Client: The target is the propanediol utilization transcriptional activator from Enterobacteriaceae.

Target sequence: MISASTLNSELINKIAQDFAQATSLAVVVVNIHGDEISELFNFTPFCQLMRQHPEHSGRCRMSDRCGGLEASKKDQLCIYRCHAGLTDFSIPLVIAGHLVGFVLCGQVRLSNDVELVDILNVDDRWRTIRRWSRRFAMCRRWTIRGLSLRRIC

Starting antibody Fv, numbered sequentially along each chain: VH: EVQLVQSGAEVKKPGSSVKVSCKASGGFSNSDLLSWVRQAPGQGLEWMGGIFIGNGETNYAQKFQGRVTITADESTSTAYMELSSLRSEDTAVYYCARINMATSYDDENPASWGQGTLVTVSS VL: NFMLTQPHSVSESPGKTVTISCTRSSGSIGDFYIYWYQQRPGSAPTTVIYRNDKRLSGVPDRFSGSIDSSSNSASLTISGLKTEDEADYYCQSFGTDPPSMVFGGGTKLTVL

In silico complex, binder last:
């Protein structure tokens, strides 16, 4: 018999995959602590490299946790900016009446000046990483209503 | 426990092309970086390029830009490296190497290598 | 990008301890995780250490990895040396321009 945790993992990956296919954006599902509980779908090379950077990997997890908590507080979609200056969207994931975590998608630069929540304070230590994210400027044109995507390297 | 199995050795003439395959027997992860790395006789490891499986984006070492093409077919879990305009100095063993770029999603084998493919370029 | 410099060769007696260094030329060694590969003659490389200091399953615990910020280097340490440890060892990190693997030049370990 497949355990409840194994079955939930298959469902969570299916949700993430379907979101990634529908949006053509990077998608991951995290638990309420910001730990990734799905595979990484459509992740950009920049964000995949950041997983290999010990300090920024920890900051990515913190940004994801804080973005999810903001969405949970508002009980609606939350648009936030991570420590590297990329825009993500957070949606609470509720399964069978229980908050499992958050569907996070994005890793894009918005073409418009939209007021965004900066989830983590940015200081001088992070200026280099923000320059790296801009230098990876592979803009993806996103045609979903109200948003235009910029290419991210 | 992903095993990477590469195509067999090839003998090629200068000016021709070679296409080496790399099959992931357990399938690729969406967070895999799949790289091609070559080793000339008696030399070290030389990165040629790679593909991010999850979104299909490729990057190439400047030395090989314009001569190398890396692709992946997710339906067959197979990656390919094609090197064109072959010269004698391209004689080497060509390896595929996989690194799972996710660090918080548990993976028991985050880095693995294919067995290598000898490509000999001679007249 | 940057270079990773390793000694060309190291040697030590069975039962002793050896340390293979991997020094980064520019930027910080701590920027990206270090991986260590073992390559025996005629064979493909195999992974021994991933993400600085984690051993791959099946790798003996006498293999260990570490990072030293003050010397801007990573180290592979092999204690209780055995003749089967005789191999070439490569360190590897990641570069950003372009996103890439960066290999050290390799170190030949001889166990005498």
């Amino acid at each position: 018999m497949i355990s409840a945790s194994t079955l939930n993992s298959e469902l969570i990956n299916k949700i993430a995959q379907d979101f990634a296919q529908a949006t053509s954006l990077a998608v991951v599902v995290v638990n309420i602590h910001g730990d990734e509980i799905s595979e990484l779908f459509n992740f950009t090379p920049f964000c995949q490299l950041m997983r290999q950077h010990p300090e920024h990997s920890g900051r990515c997890r913190m940004s994801d946790r804080c973005g999810g908590l903001e969405a949970s507080k508002k009980d609606q979609l939350c648009i936030y900016r991570c420590h590297a200056g990329l825009t993500d969207f957070s949606i609470p994931l509720v399964i069978a009446g229980h908050l499992v975590g958050f569907v996070l998608c994005g890793q894009v630069r918005l073409s418009n000046d939209v007021e965004l929540v900066d989830i983590l304070n940015v200081d001088d230590r992070w200026r280099t990483i923000r320059r790296w994210s801009r230098r990876f400027a592979m803009c993806r044109r996103w045609t979903i209503r109200g948003l235009s995507l910029r290419r991210i390297c | 426990e992903v095993q990477l199995v590469q195509s067999g050795a090839e003998v090629k003439k200068p000016g021709s092309s070679v296409k080496v395959s790399c099959k992931a027997s357990g399938g690729f992860s969406n967070s895999d970086l799949l790289s091609w790395v070559r080793q000339a006789p008696g030399q070290g490891l030389e990165w040629m390029g790679g593909i991010f499986i999850g979104n299909g984006e490729t990057n190439y070492a400047q030395k090989f830009q314009g001569r190398v093409t890396i692709t992946a077919d997710e339906s067959t879990s197979t990656a390919y490296m094609e090197l064109s305009s072959l010269r004698s100095e391209d004689t080497a063993v060509y390896y595929c190497a996989r690194i799972n770029m996710a660090t918080s999603y548990d993976d028991e084998n985050p880095a693995s290598w294919g067995q290598g493919t000898l490509v000999t370029v001679s007249s | 990008n940057f270079m990773l410099t390793q000694p060309h060769s190291v040697s030590e007696s069975p039962g002793k301890t050896v340390t293979i260094s991997c020094t980064r030329s520019s930027g910080s060694i701590g920027d990206f995780y270090i991986y260590w590969y073992q390559q025996r003659p005629g064979s493909a490389p195999t992974t021994v250490i991933y993400r600085n200091d984690k051993r791959l399953s099946g790798v003996p615990d006498r293999f260990s990895g570490s990072i030293d910020s003050s010397s801007n280097s990573a180290s592979l340490t092999i204690s209780g040396l055995k003749t089967e440890d005789e191999a070439d060892y490569y360190c590897q990190s990641f570069g950003t321009d372009p996103p890439s693997m960066v290999f050290g030049g390799g170190t030949k370990l001889t166990v005498l």

Consultant: Every structure and outcome here comes from a prediction, with nothing measured in a lab.

Client: What happens with S to E at VH position 104, plus D to S at VL position 31?

Consultant: VH S104 hydrogen-bonds to target E36, and the VL D31 backbone to target H53. The variant is strongly disfavored by the calculation and has no reliable placement, so the starting design remains the current lead. Glutamate may repel E36, but either mutation could be responsible.

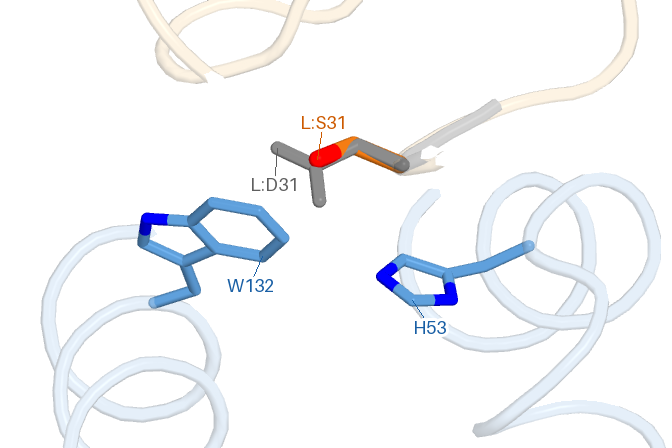
D to S at VL position 31, overlaid on the earlier pose near target H53 and W132, with the old side chain gray, the new orange and the target blue. The close-ups each come from a single predicted structure, whose polar contacts are dashed; a bond that most other predictions lack is treated as absent in the text.

Client: And M to F at VH position 101?

Consultant: M101 lies against target Q48, L49 and Q52, and its backbone hydrogen-bonds to Q52. Phenylalanine underperforms the current lead badly in silico, leaving the docking uncertain. A rigid ring probably cannot fit where flexible methionine does.

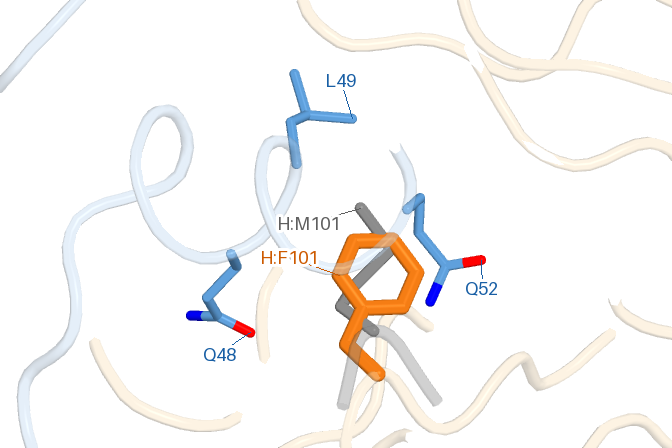
M to F at VH position 101, beside target Q48, L49 and Q52.

Client: What about T to I at VL position 96?

Consultant: This CDR-L3 threonine touches target W132 and F136. The calculation favors the variant, which becomes the current lead. Isoleucine keeps both contacts and adds target F46, suggesting that this aromatic patch prefers a nonpolar partner. Elsewhere, VH S31 and T103 gain hydrogen bonds to target L40 and E36, and VH S104 meets target D35.

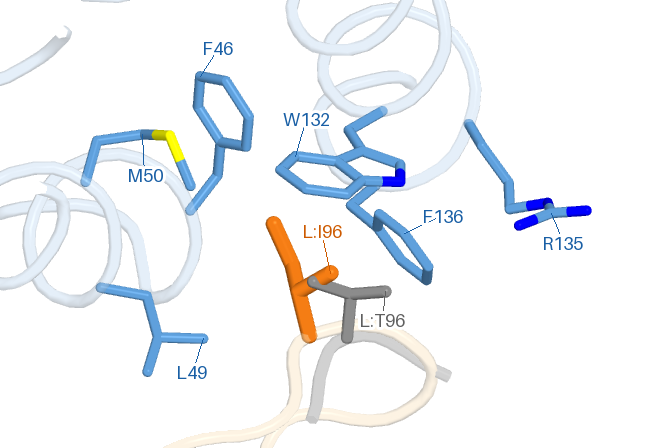
T to I at VL position 96, among target F46, W132 and F136.

Client: How does T to E at VH position 103 fare?

Consultant: T103, in CDR-H3, rests against target R51 and bonds through its backbone to target E36. The variant underperforms in silico and is dropped. Glutamate keeps that bond, adding a hydrogen bond to target S57 and a salt bridge to R61, but the R51 contact goes, as does VH S104's with target D35. Another negative charge near D35 and E36 may cost more than the new bonds return.

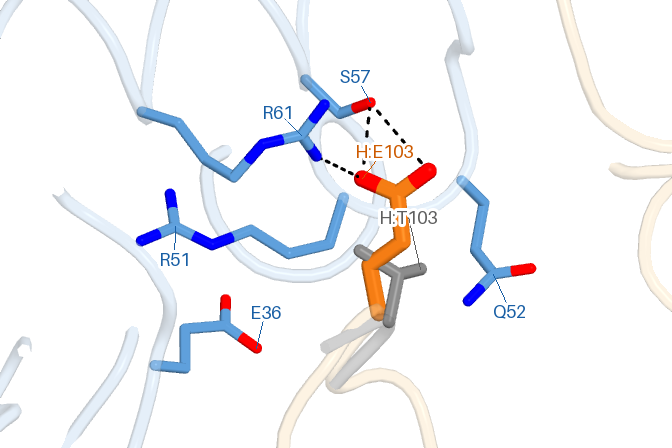
T to E at VH position 103, with target E36, R51, S57 and R61.

Client: Suppose G to S at VH position 54 comes with D to Q at VL position 97?

Consultant: VH G54 has no stable contact, while VL D97 forms a salt bridge with target R135 and touches F136. The pair outperforms the current lead in silico and replaces it. VH S54 hydrogen-bonds to the target backbone at L40, N42 and F43, and VH N55 and VL P99 gain contacts with target F43 and P45. VL Q97 has no steady partner, and VL I96 loses target F136. Serine anchoring that loop is the likely benefit, though the mutations are not separated.

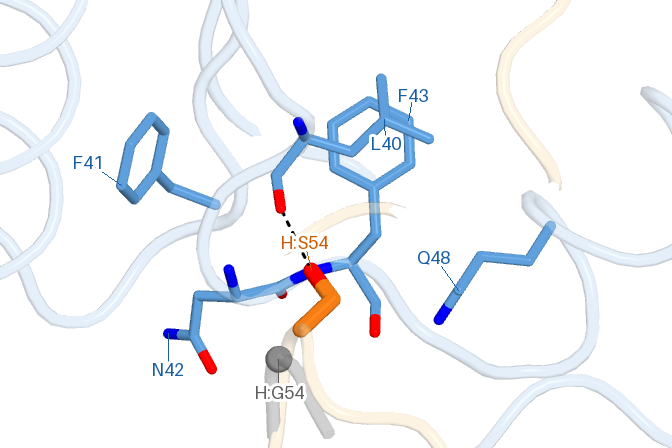
G to S at VH position 54, against target L40, N42 and F43.

Client: What of S to Y at VH position 104, F to A at VL position 32 and P to M at VL position 99?

Consultant: VH S104 bonds with target E36, VL F32 covers target L49, M50, Q52 and H53, and VL P99 meets target P45 and L49. This combination is heavily disfavored by the calculation. No dependable complex emerges. Removing the broad F32 contact or crowding the other two sites could explain it.

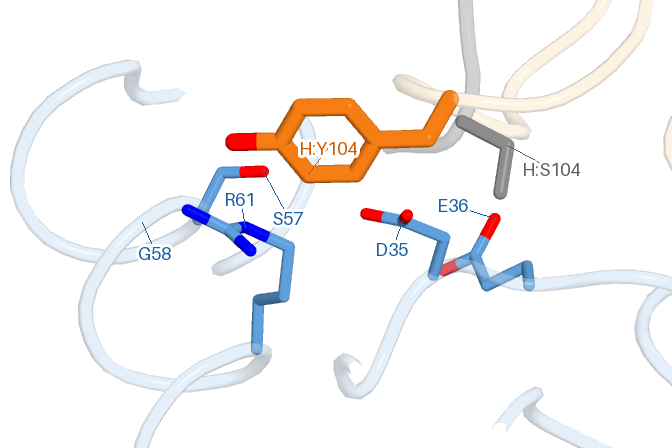
S to Y at VH position 104, near target D35, E36 and R61.

Client: Within VL, how about G to D at position 95, P to L at position 99 and S to E at position 100?

Consultant: G95 grazes target L49, P99 sits against target P45 and L49, and S100 has no stable contact. Favored by the calculation, the trio becomes the current lead. VL L99 contacts target L49 and R135, D95 still only grazes L49, and E100 stays free, while VL F32 loses target M50. Leucine's reach or added negative charge near the target's arginines might help.

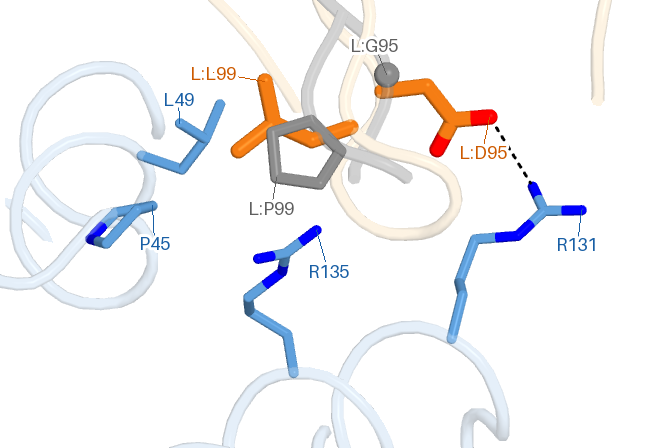
P to L at VL position 99 and G to D at VL position 95, with target L49, R131 and R135.

Client: Take S to R at VH position 54, N to S at VH position 55 and G to P at VL position 30.

Consultant: In CDR-H2, S54 bonds to the backbone of target L40, N42 and F43, and N55 to that of F43. VL G30 brushes target H53 and P54. In silico, the variant underperforms by a wide margin. All three new residues make only glancing contact, and VH S31 and S104 each lose a hydrogen bond. Arginine is plausibly too large for serine's niche, although the other mutations may contribute.

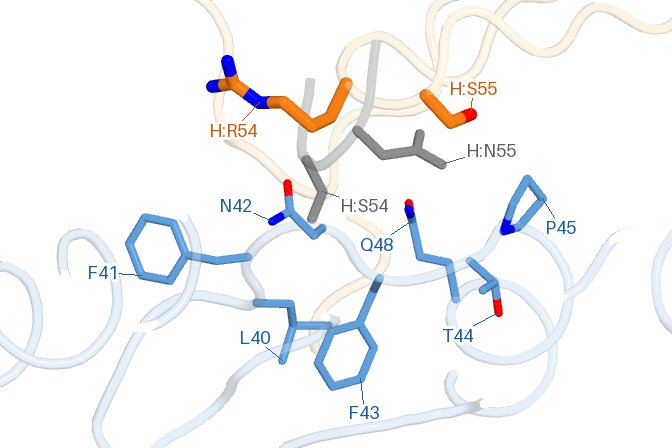
S to R at VH position 54 and N to S at VH position 55, by target N42, F43 and P45.

Client: And M to W at VH position 101, F to H at VL position 94 and Q to E at VL position 97?

Consultant: VH M101 and VL F94 both press on target L49 and Q52, while VL Q97 skims target R131 and R134. The calculation strongly disfavors this set and cannot place it with confidence. Tryptophan may crowd position 101, as phenylalanine seems to, but its effect is not isolated.

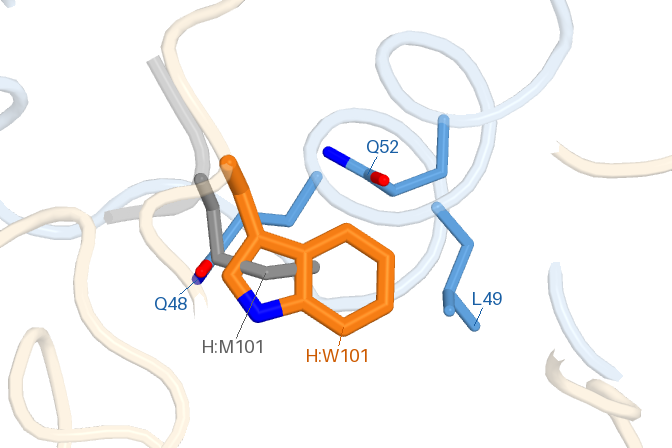
M to W at VH position 101, facing target Q48, L49 and Q52.

Client: In VH alone, what about F to Q at position 52, M to Q at position 101 and Y to L at position 105?

Consultant: F52 lies on target P45 and Q48, M101 on target Q48, L49 and Q52, and Y105 just reaches target E36. The variant greatly underperforms the current lead in silico. Its docking is unresolved, but two polar glutamines may sacrifice useful nonpolar packing along that helix.

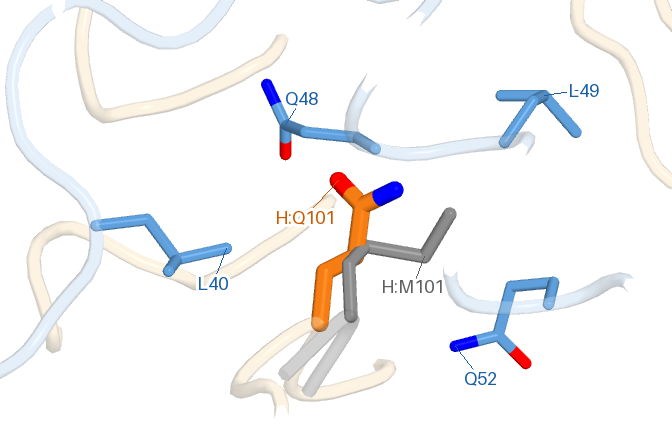
M to Q at VH position 101, overlaid on the earlier pose beside target Q48, L49 and Q52.

Client: How about S to N at VH position 54 with Q to P at VL position 97?

Consultant: VH S54 holds the target backbone at L40, N42 and F43, whereas VL Q97 hardly reaches target R131 and R134. The pair is sharply disfavored by the calculation. VH N54 bonds only to F43, and VH N55 loses its own bond there. VL P97 gains contact with target L49, R131 and R135, apparently too little to offset the disrupted network.

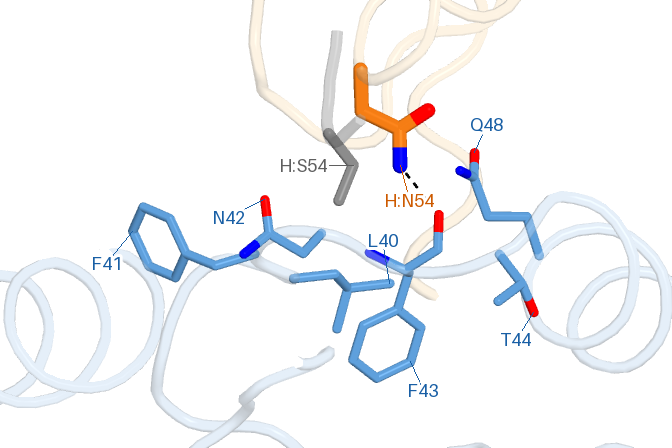
S to N at VH position 54, alongside target L40, N42 and F43.

Client: What does D to S at VL position 31 do by itself?

Consultant: D31, in CDR-L1, bonds through its backbone to target H53. Serine underperforms severely in silico. That bond survives, and VL L99 even gains target P45, so the contacts do not explain the drop. This mutation may also account for the first variant's result.

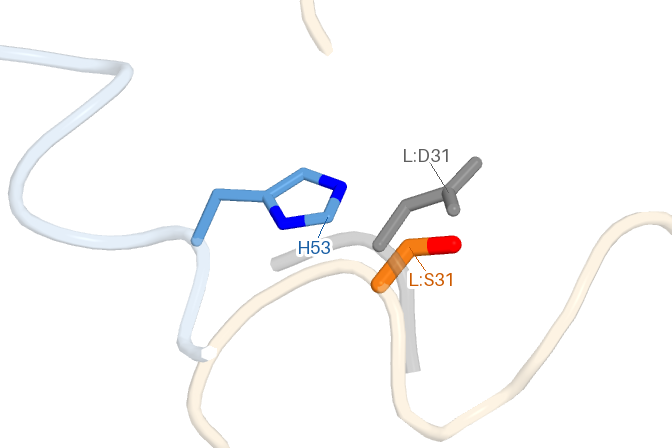
D to S at VL position 31, next to target H53.

Client: And the reversion, D to G at VL position 95?

Consultant: D95 makes only marginal contact with target L49. The calculation disfavors reverting, so aspartate stays. Glycine's contact is equally marginal. Aspartate thus seems to contribute, perhaps by attracting nearby target R131 or restraining the loop.

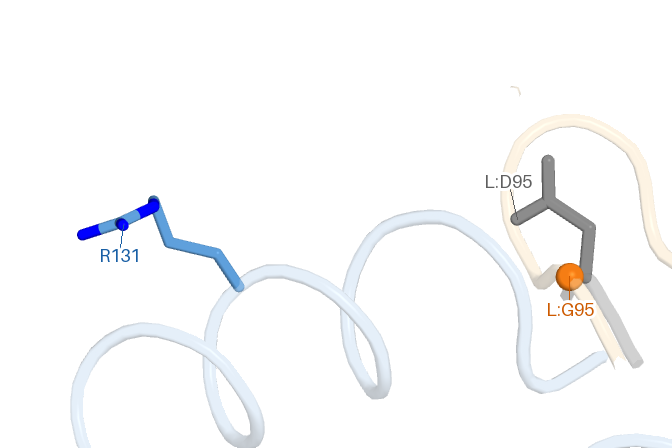
D to G at VL position 95, near target R131.

Client: What comes of T to G at VH position 103 with I to M at VL position 96?

Consultant: VH T103 touches target R51 and bonds to E36, while VL I96 nestles among target F46, L49, W132 and R135. This variant outperforms the current lead in silico and takes over. Methionine keeps the same partners. Glycine gives up R51 but retains the backbone bond, and VH S104 trades packing on E36 for a bond to its backbone. A more pliable CDR-H3 or a closer methionine fit could be responsible.

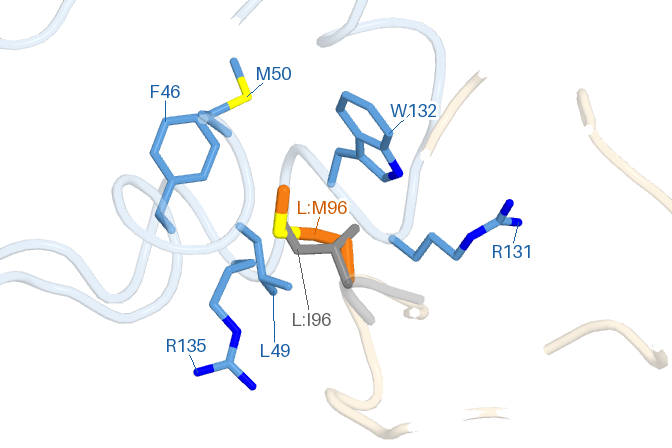
I to M at VL position 96, among target F46, L49, W132 and R135.

Client: How do S to L at VH position 31 and N to L at VH position 55 fare?

Consultant: S31 hydrogen-bonds to the target backbone at L40, and N55 at F43. The calculation disfavors the pair by a large margin, giving no trustworthy arrangement. Leucine side chains cannot make those bonds, a likely cause.

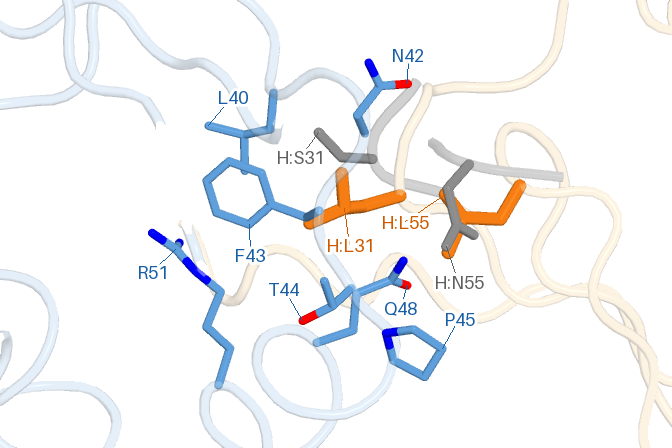
N to L at VH position 55 and S to L at VH position 31, around target L40, N42 and F43.

Client: And S to T at VH position 54 with M to S at VL position 96?

Consultant: VH S54 bonds to target L40, N42 and F43, and VL M96 contacts target F46, L49, W132 and R135. The variant underperforms heavily in silico. Threonine keeps only a bond to N42, and VL S96 touches only W132. VH S29 and Y105 gain bonds to target E39 and N13, but VH N30 loses one to E39. Both threonine's extra methyl and the lost nonpolar packing may hurt.

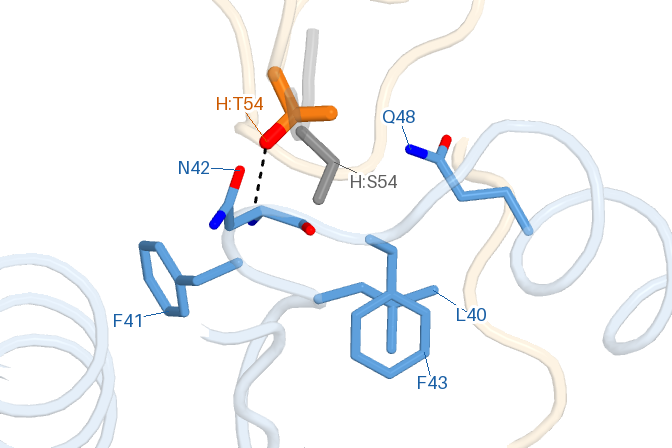
S to T at VH position 54, with target L40, N42 and F43.

Client: Which design comes out best overall?

Consultant: The one carrying VH S54 and G103 with VL D95, M96, Q97, L99 and E100. It far outperforms the start in silico, with a confidently predicted interface.

Its sequence: VH: EVQLVQSGAEVKKPGSSVKVSCKASGGFSNSDLLSWVRQAPGQGLEWMGGIFISNGETNYAQKFQGRVTITADESTSTAYMELSSLRSEDTAVYYCARINMAGSYDDENPASWGQGTLVTVSS VL: NFMLTQPHSVSESPGKTVTISCTRSSGSIGDFYIYWYQQRPGSAPTTVIYRNDKRLSGVPDRFSGSIDSSSNSASLTISGLKTEDEADYYCQSFDMQPLEMVFGGGTKLTVL

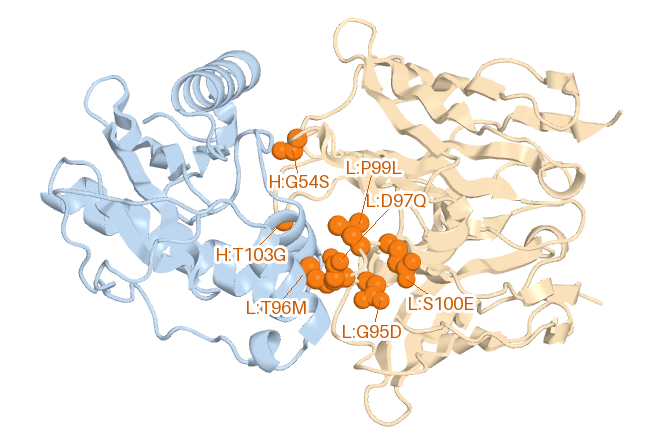
The whole final complex, with the target pale blue, the binder pale orange and side chains that differ from the start as orange spheres.

Client: So what does this target want from a binder?

Consultant: The predictions favor compact hydrogen-bonding side chains against the target backbone from L40 to F43: serine at VH 54, supported by VH S31 and N55. Along the target helix bearing L49 and Q52, they favor flexible methionine at VH 101, flanked by aromatic VH F52, VL F32 and VL F94, though those rings are changed only in combinations. Target F46 and W132 appear to suit isoleucine or methionine at VL 96. Aspartate is preferred at VL 31, for unclear reasons, and at VL 95, which forms a salt bridge with target R131 in the final model.

The calculations argue against aromatic rings at VH 101 and glutamate at VH 103. From combined mutations, they also caution against anything larger than serine at VH 54, leucines at VH 31 and 55, and a small polar residue at VL 96.